Scientist: The target is translationally controlled tumor protein 2.

Target sequence: MLVYQDILTGDELLSDSFPYKEIENGMLWEVEGKNPSGEEGGEDEGVDDQAVKVVDIIDTFRLQEQPSFDKKQFVMFMKRYIKQLSPKLDSENQELFKKHIESATKFLMSKLKDFQFFVGESMEGEEGSLVFAYYREGATDPTFLYLAYGLKEIKC

Starting nanobody: QVQLVESGGGLVQAGGSLRLSCAASGSTSSIKIMGWYRQAPGKQRELVAAILSDGSTLYADSVKGRFTISRGNAKNTVYLQMNSLSVEDTAVYYCAASDTGFLFLAGHEEAYDYWGQGTQVTVSS

The two are predicted to dock like this:
Amino acid sequence: MLVYQDILTGDELLSDSFPYKEIENGMLWEVEGKNPSGEEGGEDEGVDDQAVKVVDIIDTFRLQEQPSFDKKQFVMFMKRYIKQLSPKLDSENQELFKKHIESATKFLMSKLKDFQFFVGESMEGEEGSLVFAYYREGATDPTFLYLAYGLKEIKC
Amino acid sequence: QVQLVESGGGLVQAGGSLRLSCAASGSTSSIKIMGWYRQAPGKQRELVAAILSDGSTLYADSVKGRFTISRGNAKNTVYLQMNSLSVEDTAVYYCAASDTGFLFLAGHEEAYDYWGQGTQVTVSS
């Protein structure tokens, strides 16, 4: 089993139980979440210990929702994140990151008003990654976006 | 630990030209972007032009073809050549610098770590 940890905080943000698609030249991972409605009612419907009614990814990794980011807040986040992450990448990945992260950032900014924002379980959001979720037009399940270069693969 | 000092502002007639200078001092080796912002009365501060350490440039659409940003030989100074000035160019012009070298950040004032005190440019009709 592979777990993907935030390089900066150590939080577990994703695993290989959730397949991903690379977009924006590998800068982002696109992952489909699943709302609980109409499925997975646990064994005992109506018990106070029943499954929490949240998206599977949010529940599995205990992602913590944050207030929405405006353009100023998002730019400040990206500046801090890039500055903190870049020196932790090897030279080849630093070059790819430098080359492609601008396009990925513009993509995220174009959807900024549509996002829900999450941080990892530790809630160290000023030190680690954001995770973004939005609904495609007509979708009943959310799509999650991860900053891929900030994830470290851990074999469990 | 970086100080920025602007010069070259003043009064100019419409159609005229001015050249602004910004000199950086202190820990200047960390600077990756230098740029110019301006603020007209009652308006938000906006990007005019920026230049990265690799020579890449970014211009606001309102100044393209009229303004040119350049770097001095010692790389601690940037210039803004402003041609074909109009009354809409009247503003306080600020020099700004960032230690983060991504061009897309150059258009967002939140990305700049250091700011000058500004120099007034007034274009008379």

Colleague: Every structure and binding effect we discuss is computed rather than measured.

Scientist: Numbering sequentially along each chain, what does Asp99Asn + Leu105Trp do in the nanobody's CDR3 loop?

Colleague: Asp99 forms salt bridges with target Lys79 and Lys83, and Leu105 rests against that same Lys79. The mutant ranks far lower than the start, with no reliable pose. Lost charge or added bulk could be responsible.

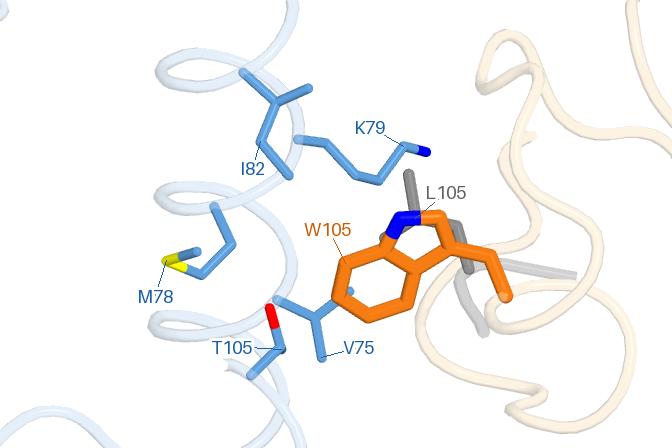
Leu105Trp near target Val75, Met78, Lys79, Ile82 and Thr105, with the old side chain gray, the new one orange and target residues blue. Each close-up shows one of several predicted models, with close polar atoms joined by dashes; the text goes by what most predictions agree on, which may be fewer bonds.

Scientist: What about Phe104His, in the same loop?

Colleague: Phe104 lies against target Glu102 and Thr105. Predicted affinity is much lower than the start's, and the binder's placement is uncertain. Histidine's smaller, more polar ring probably covers this helix surface poorly.

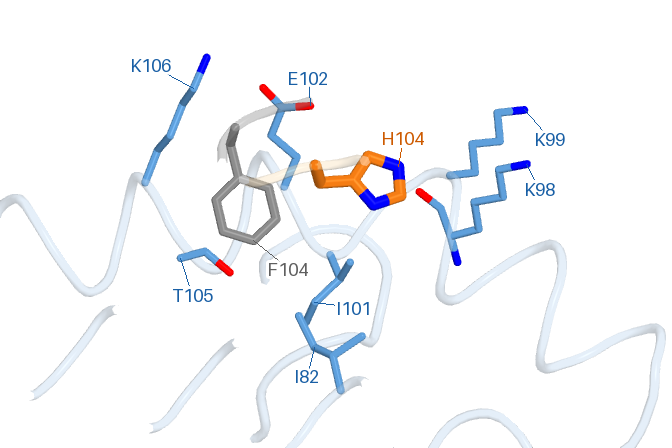
Phe104His laid onto the earlier pose, near target Ile82, Ile101, Glu102 and Thr105.

Scientist: And Asp99Tyr?

Colleague: This replaces the aspartate paired with target Lys79 and Lys83. It scores below the start and yields no dependable pose. Both mutants that neutralize position 99 lose ground, suggesting that its negative charge matters.

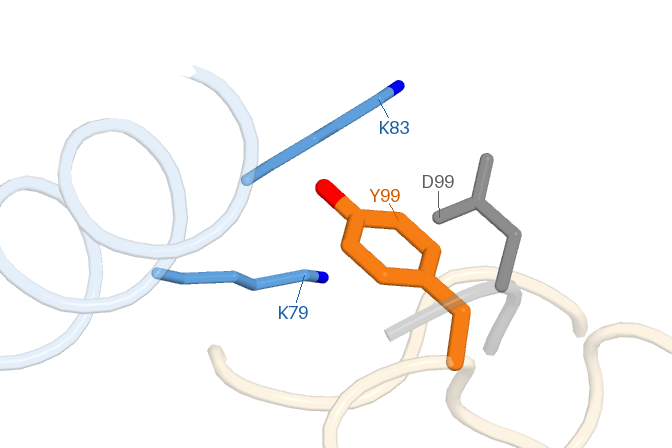
Asp99Tyr beside target Lys79 and Lys83.

Scientist: How does Ser98Leu fare next door?

Colleague: Ser98 only grazes target Lys79. The mutant ranks higher and becomes the working design. Leucine also just brushes that lysine, so the contacts don't explain the gain.

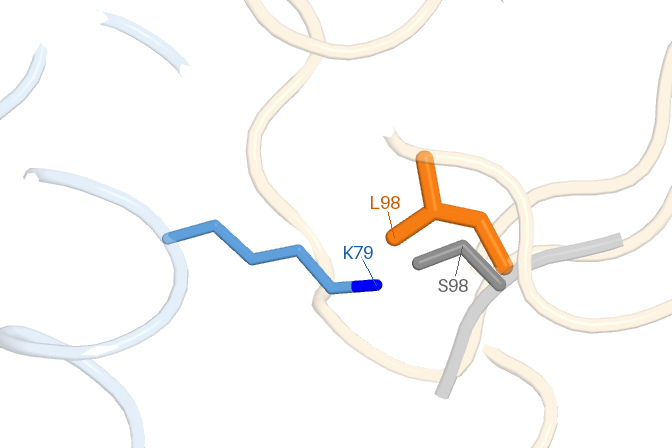
Ser98Leu beside target Lys79.

Scientist: From there, what happens with Leu98Glu + Thr100Glu?

Colleague: Leu98 lightly touches target Lys79, while Thr100 sits against it. This pair scores below the working design. Glu98 forms a salt bridge with target Lys79, and Glu100 contacts both lysines and pairs with target Lys83, but binder Phe102 loses target Lys98. Perhaps the bridges don't repay the cost of stripping water from the new charges and crowding them around binder Asp99.

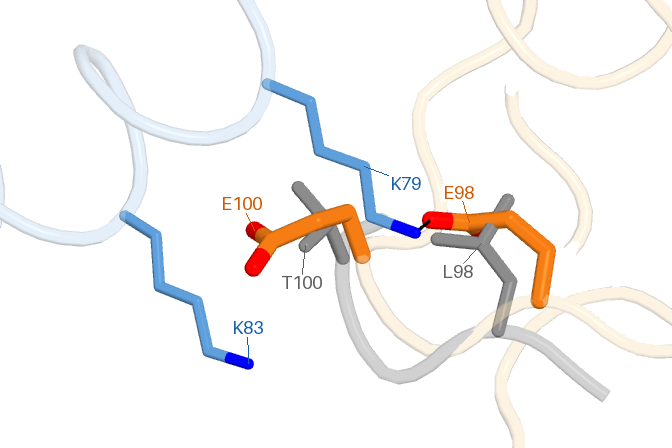
Leu98Glu + Thr100Glu with target Lys79 and Lys83.

Scientist: What about Phe102Asn + Phe104Leu?

Colleague: In the working design, Phe102 contacts target Ile82, Lys98 and Ile101, while Phe104 meets target Met78, Ile82, Glu102 and Thr105. Predicted affinity is lower. Asn102 keeps only target Ile82, Leu104 touches target Glu102, Thr105 and Lys106, and binder His108 picks up target Met109. Losing the rings' hydrophobic coverage is the likely cost, though neither change is isolated.

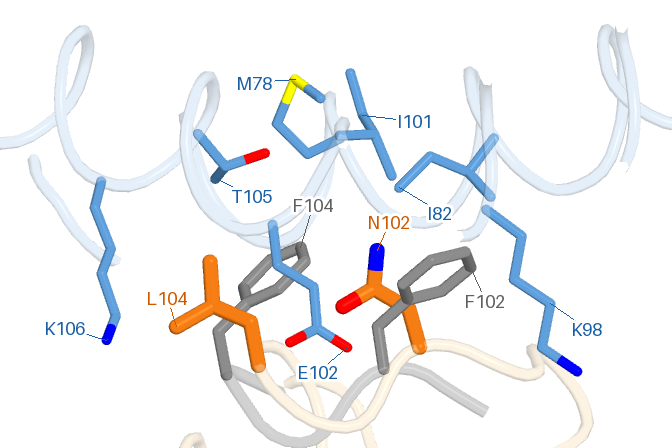
Phe102Asn + Phe104Leu among target Met78, Ile82, Lys98, Ile101, Glu102, Thr105 and Lys106.

Scientist: And Thr100Trp + Asp113Arg?

Colleague: Both original CDR3 residues meet target Lys79, Thr100 through packing and Asp113 through a salt bridge. The mutant ranks far lower, and no trustworthy pose emerges. Arginine might repel the lysine, and tryptophan might crowd the loop.

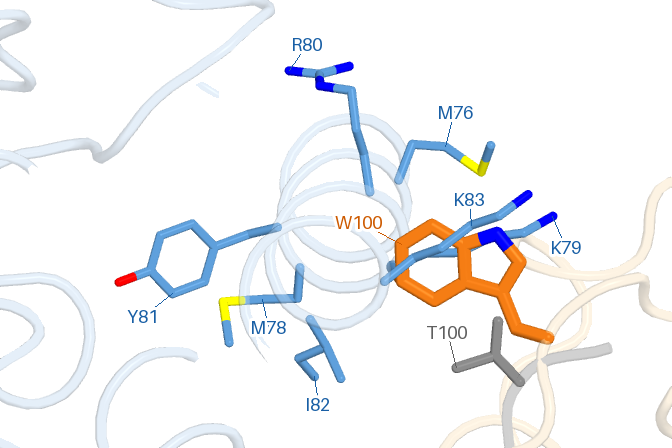
Thr100Trp near target Met76, Lys79, Ile82 and Lys83.

Scientist: What does Thr100Trp do alone?

Colleague: It replaces the threonine against target Lys79 while leaving binder Asp113 in place. It scores below the working design, though less severely than the pair. Trp100 contacts target Ile82 instead, and binder Phe104 loses that contact, suggesting competition for space. The comparison implies that Asp113Arg adds a penalty in the pair.

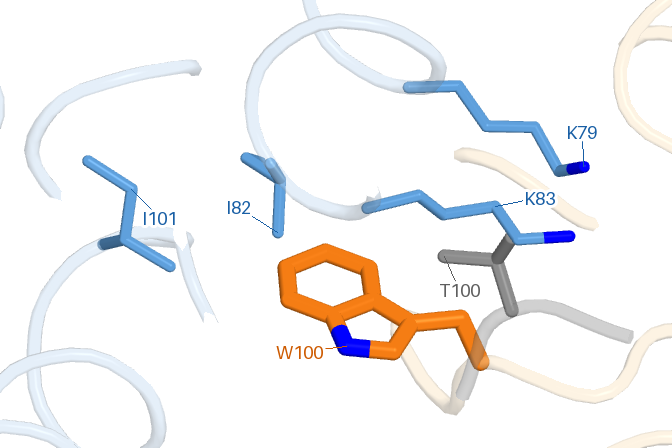
Thr100Trp with target Lys79, Ile82, Lys83 and Ile101.

Scientist: And Thr100Asn at that position?

Colleague: Here the threonine resting on target Lys79 gives way to something of similar size. Predicted affinity is far lower. Asn100 only skims target Lys79 and Ile82. Threonine's compact, branched shape may suit this spot, although the contacts don't explain why asparagine fares worse than tryptophan.

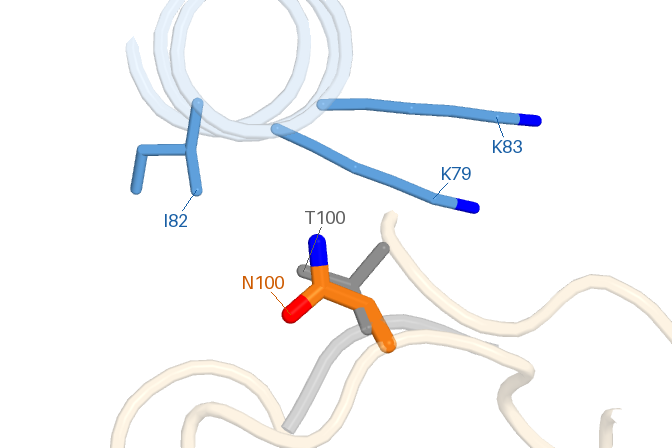
Thr100Asn with target Lys79, Ile82 and Lys83.

Scientist: How about Phe104Arg?

Colleague: Phe104 spans target Met78, Ile82, Glu102 and Thr105. The mutant scores far below the working design and has no convincing placement. Arginine could in principle pair with the glutamate, but it probably makes a poor substitute against the nonpolar side chains.

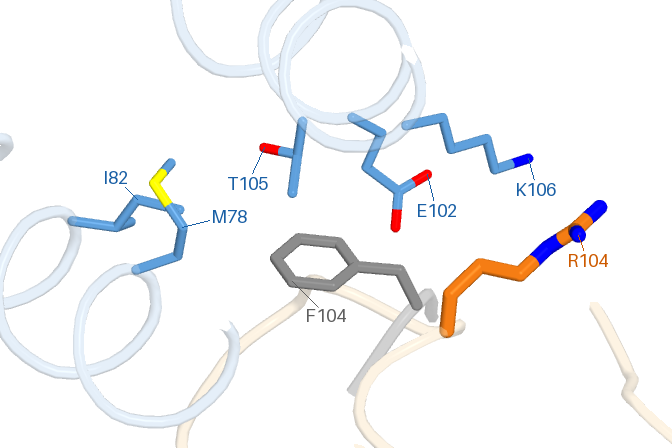
Phe104Arg laid onto the earlier pose, near target Met78, Ile82, Glu102, Thr105 and Lys106.

Scientist: What does Gly107Gln do?

Colleague: Gly107, also in CDR3, has no consistent contact with the target. This mutant ranks higher, so Gln107 joins Leu98 in the working design. The glutamine lightly touches target Glu102, and binder Phe102 gains contact with target Phe97. The benefit may come from a polar partner for the glutamate or from a subtle shift of the loop.

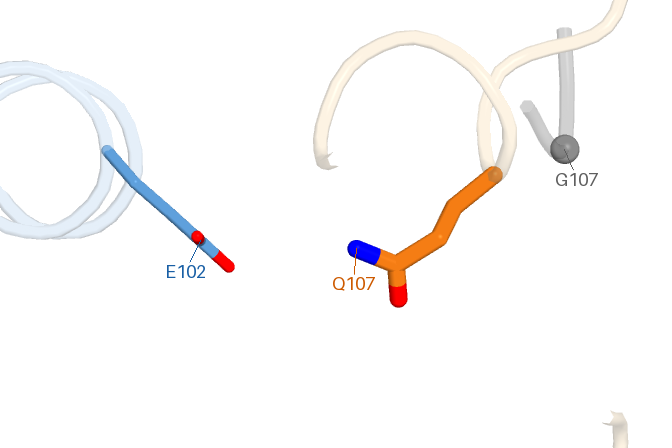
Gly107Gln beside target Glu102.

Scientist: And Phe104Ser + His108Val on that background?

Colleague: Phe104 now rests on target Ile82, Glu102 and Thr105, and His108 on target Val75 and Met109. Predicted affinity is much lower, with no reliable pose to inspect. Both replacements are smaller and probably leave surface uncovered, but their effects can't be separated.

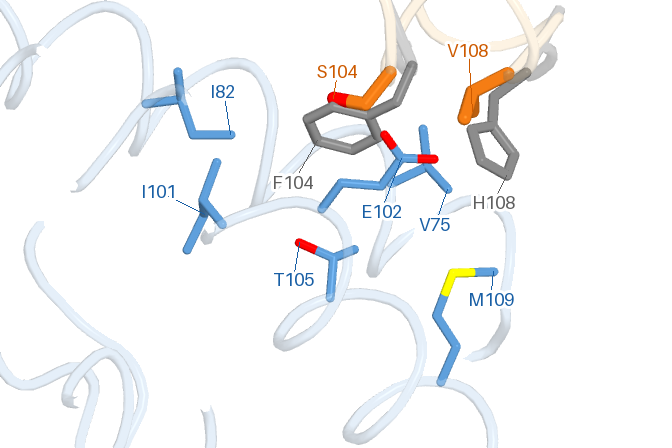
Phe104Ser + His108Val laid onto the earlier pose, near target Val75, Ile82, Glu102, Thr105 and Met109.

Scientist: What about Phe104His with Leu98 and Gln107 present?

Colleague: It replaces the same ring against target Ile82, Glu102 and Thr105. Again the mutant ranks far lower, and its pose is unresolved. Seeing this in two backgrounds suggests that the position needs phenylalanine's size and hydrophobicity as well as a flat ring.

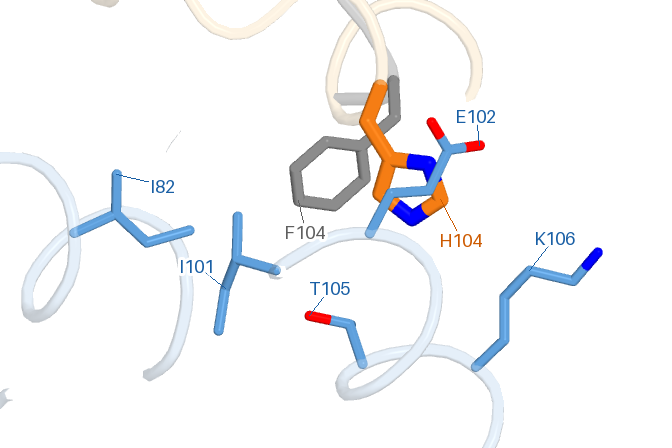
Phe104His laid onto the earlier pose, among target Ile82, Ile101, Glu102, Thr105 and Lys106.

Scientist: How does Phe102Asp fare?

Colleague: Phe102 nestles among target Ile82, Phe97, Lys98 and Ile101. The mutant scores below the working design. Asp102 keeps only Ile82 of those and comes up against the negatively charged target Glu102. Binder Thr100 gains target Ile82, while binder Phe104 trades it for target Lys106 and Met109. Charge repulsion and lost aromatic packing probably outweigh those additions.

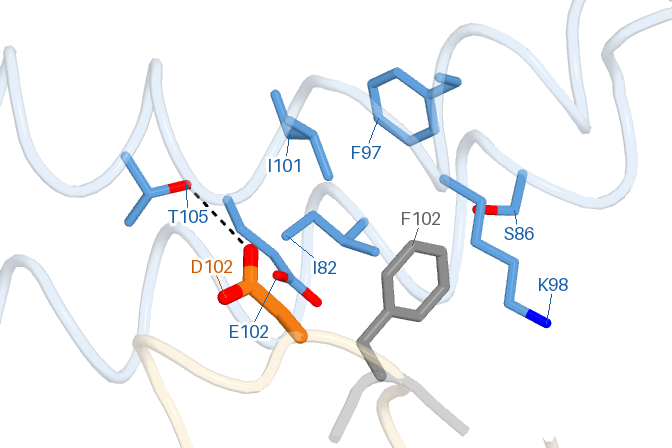
Phe102Asp among target Ile82, Phe97, Lys98, Ile101 and Glu102.

Scientist: And Phe102Tyr + His108Tyr?

Colleague: Phe102 starts with those same four partners, and His108 with target Val75 and Met109. Predicted affinity is far higher, and both changes enter the working design. Tyr102 keeps all four contacts and adds a hydrogen bond to target Ser86. Tyr108 keeps both of its partners and also reaches target Lys71. Each ring seems to extend an existing fit, but either could account for most of the gain.

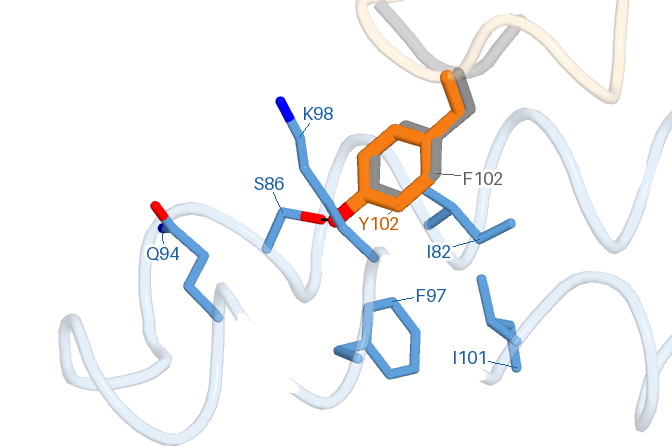
Phe102Tyr among target Ile82, Ser86, Gln94, Phe97, Lys98 and Ile101.

Scientist: Which design comes out best overall?

Colleague: The one carrying Ser98Leu + Phe102Tyr + Gly107Gln + His108Tyr, which ranks far higher than the start. In its confidently predicted interface, Leu98 rests against target Lys79, Gln107 hydrogen-bonds to target Glu102, and Asp99 keeps only its bridge to target Lys83.

Final sequence: QVQLVESGGGLVQAGGSLRLSCAASGSTSSIKIMGWYRQAPGKQRELVAAILSDGSTLYADSVKGRFTISRGNAKNTVYLQMNSLSVEDTAVYYCAALDTGYLFLAQYEEAYDYWGQGTQVTVSS

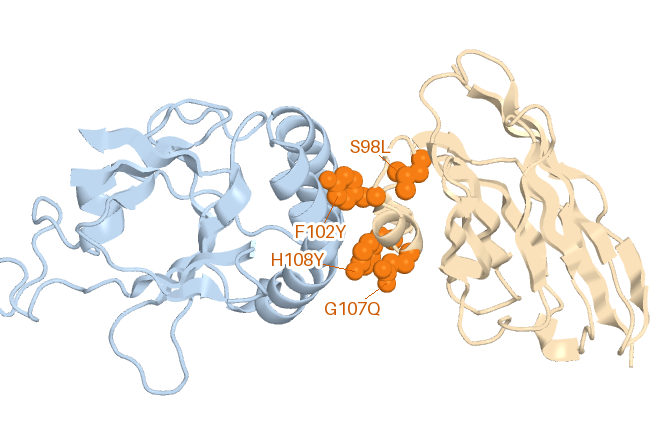
The whole final complex, with the target pale blue, the binder pale orange and side chains that differ from the start as orange spheres.

Scientist: So what does this target want from a binder?

Colleague: The predictions favor a CDR3 that lays aromatic rings across the target's helices. Binder Phe104 covers target Ile82, Ile101, Glu102 and Thr105, and every mutant replacing it ranks lower. Tyrosine at binder position 102 suits the patch around target Ile82 and Phe97 while reaching Ser86, and tyrosine at 108 covers target Lys71, Val75 and Met109.

They also favor keeping binder Asp99 and Asp113 opposite target Lys83 and Lys79, with threonine at 100, leucine at 98 and glutamine at 107. Binder Leu105 and the backbone of Ala111 also hold target Lys79, while binder Glu110 lies against target Lys72 and Val75.

The changes to avoid, by these predictions, are small or charged replacements for the rings, histidine at 104, removal of either aspartate, tryptophan or asparagine at 100, and adding acids at both 98 and 100 simply because target lysines are nearby.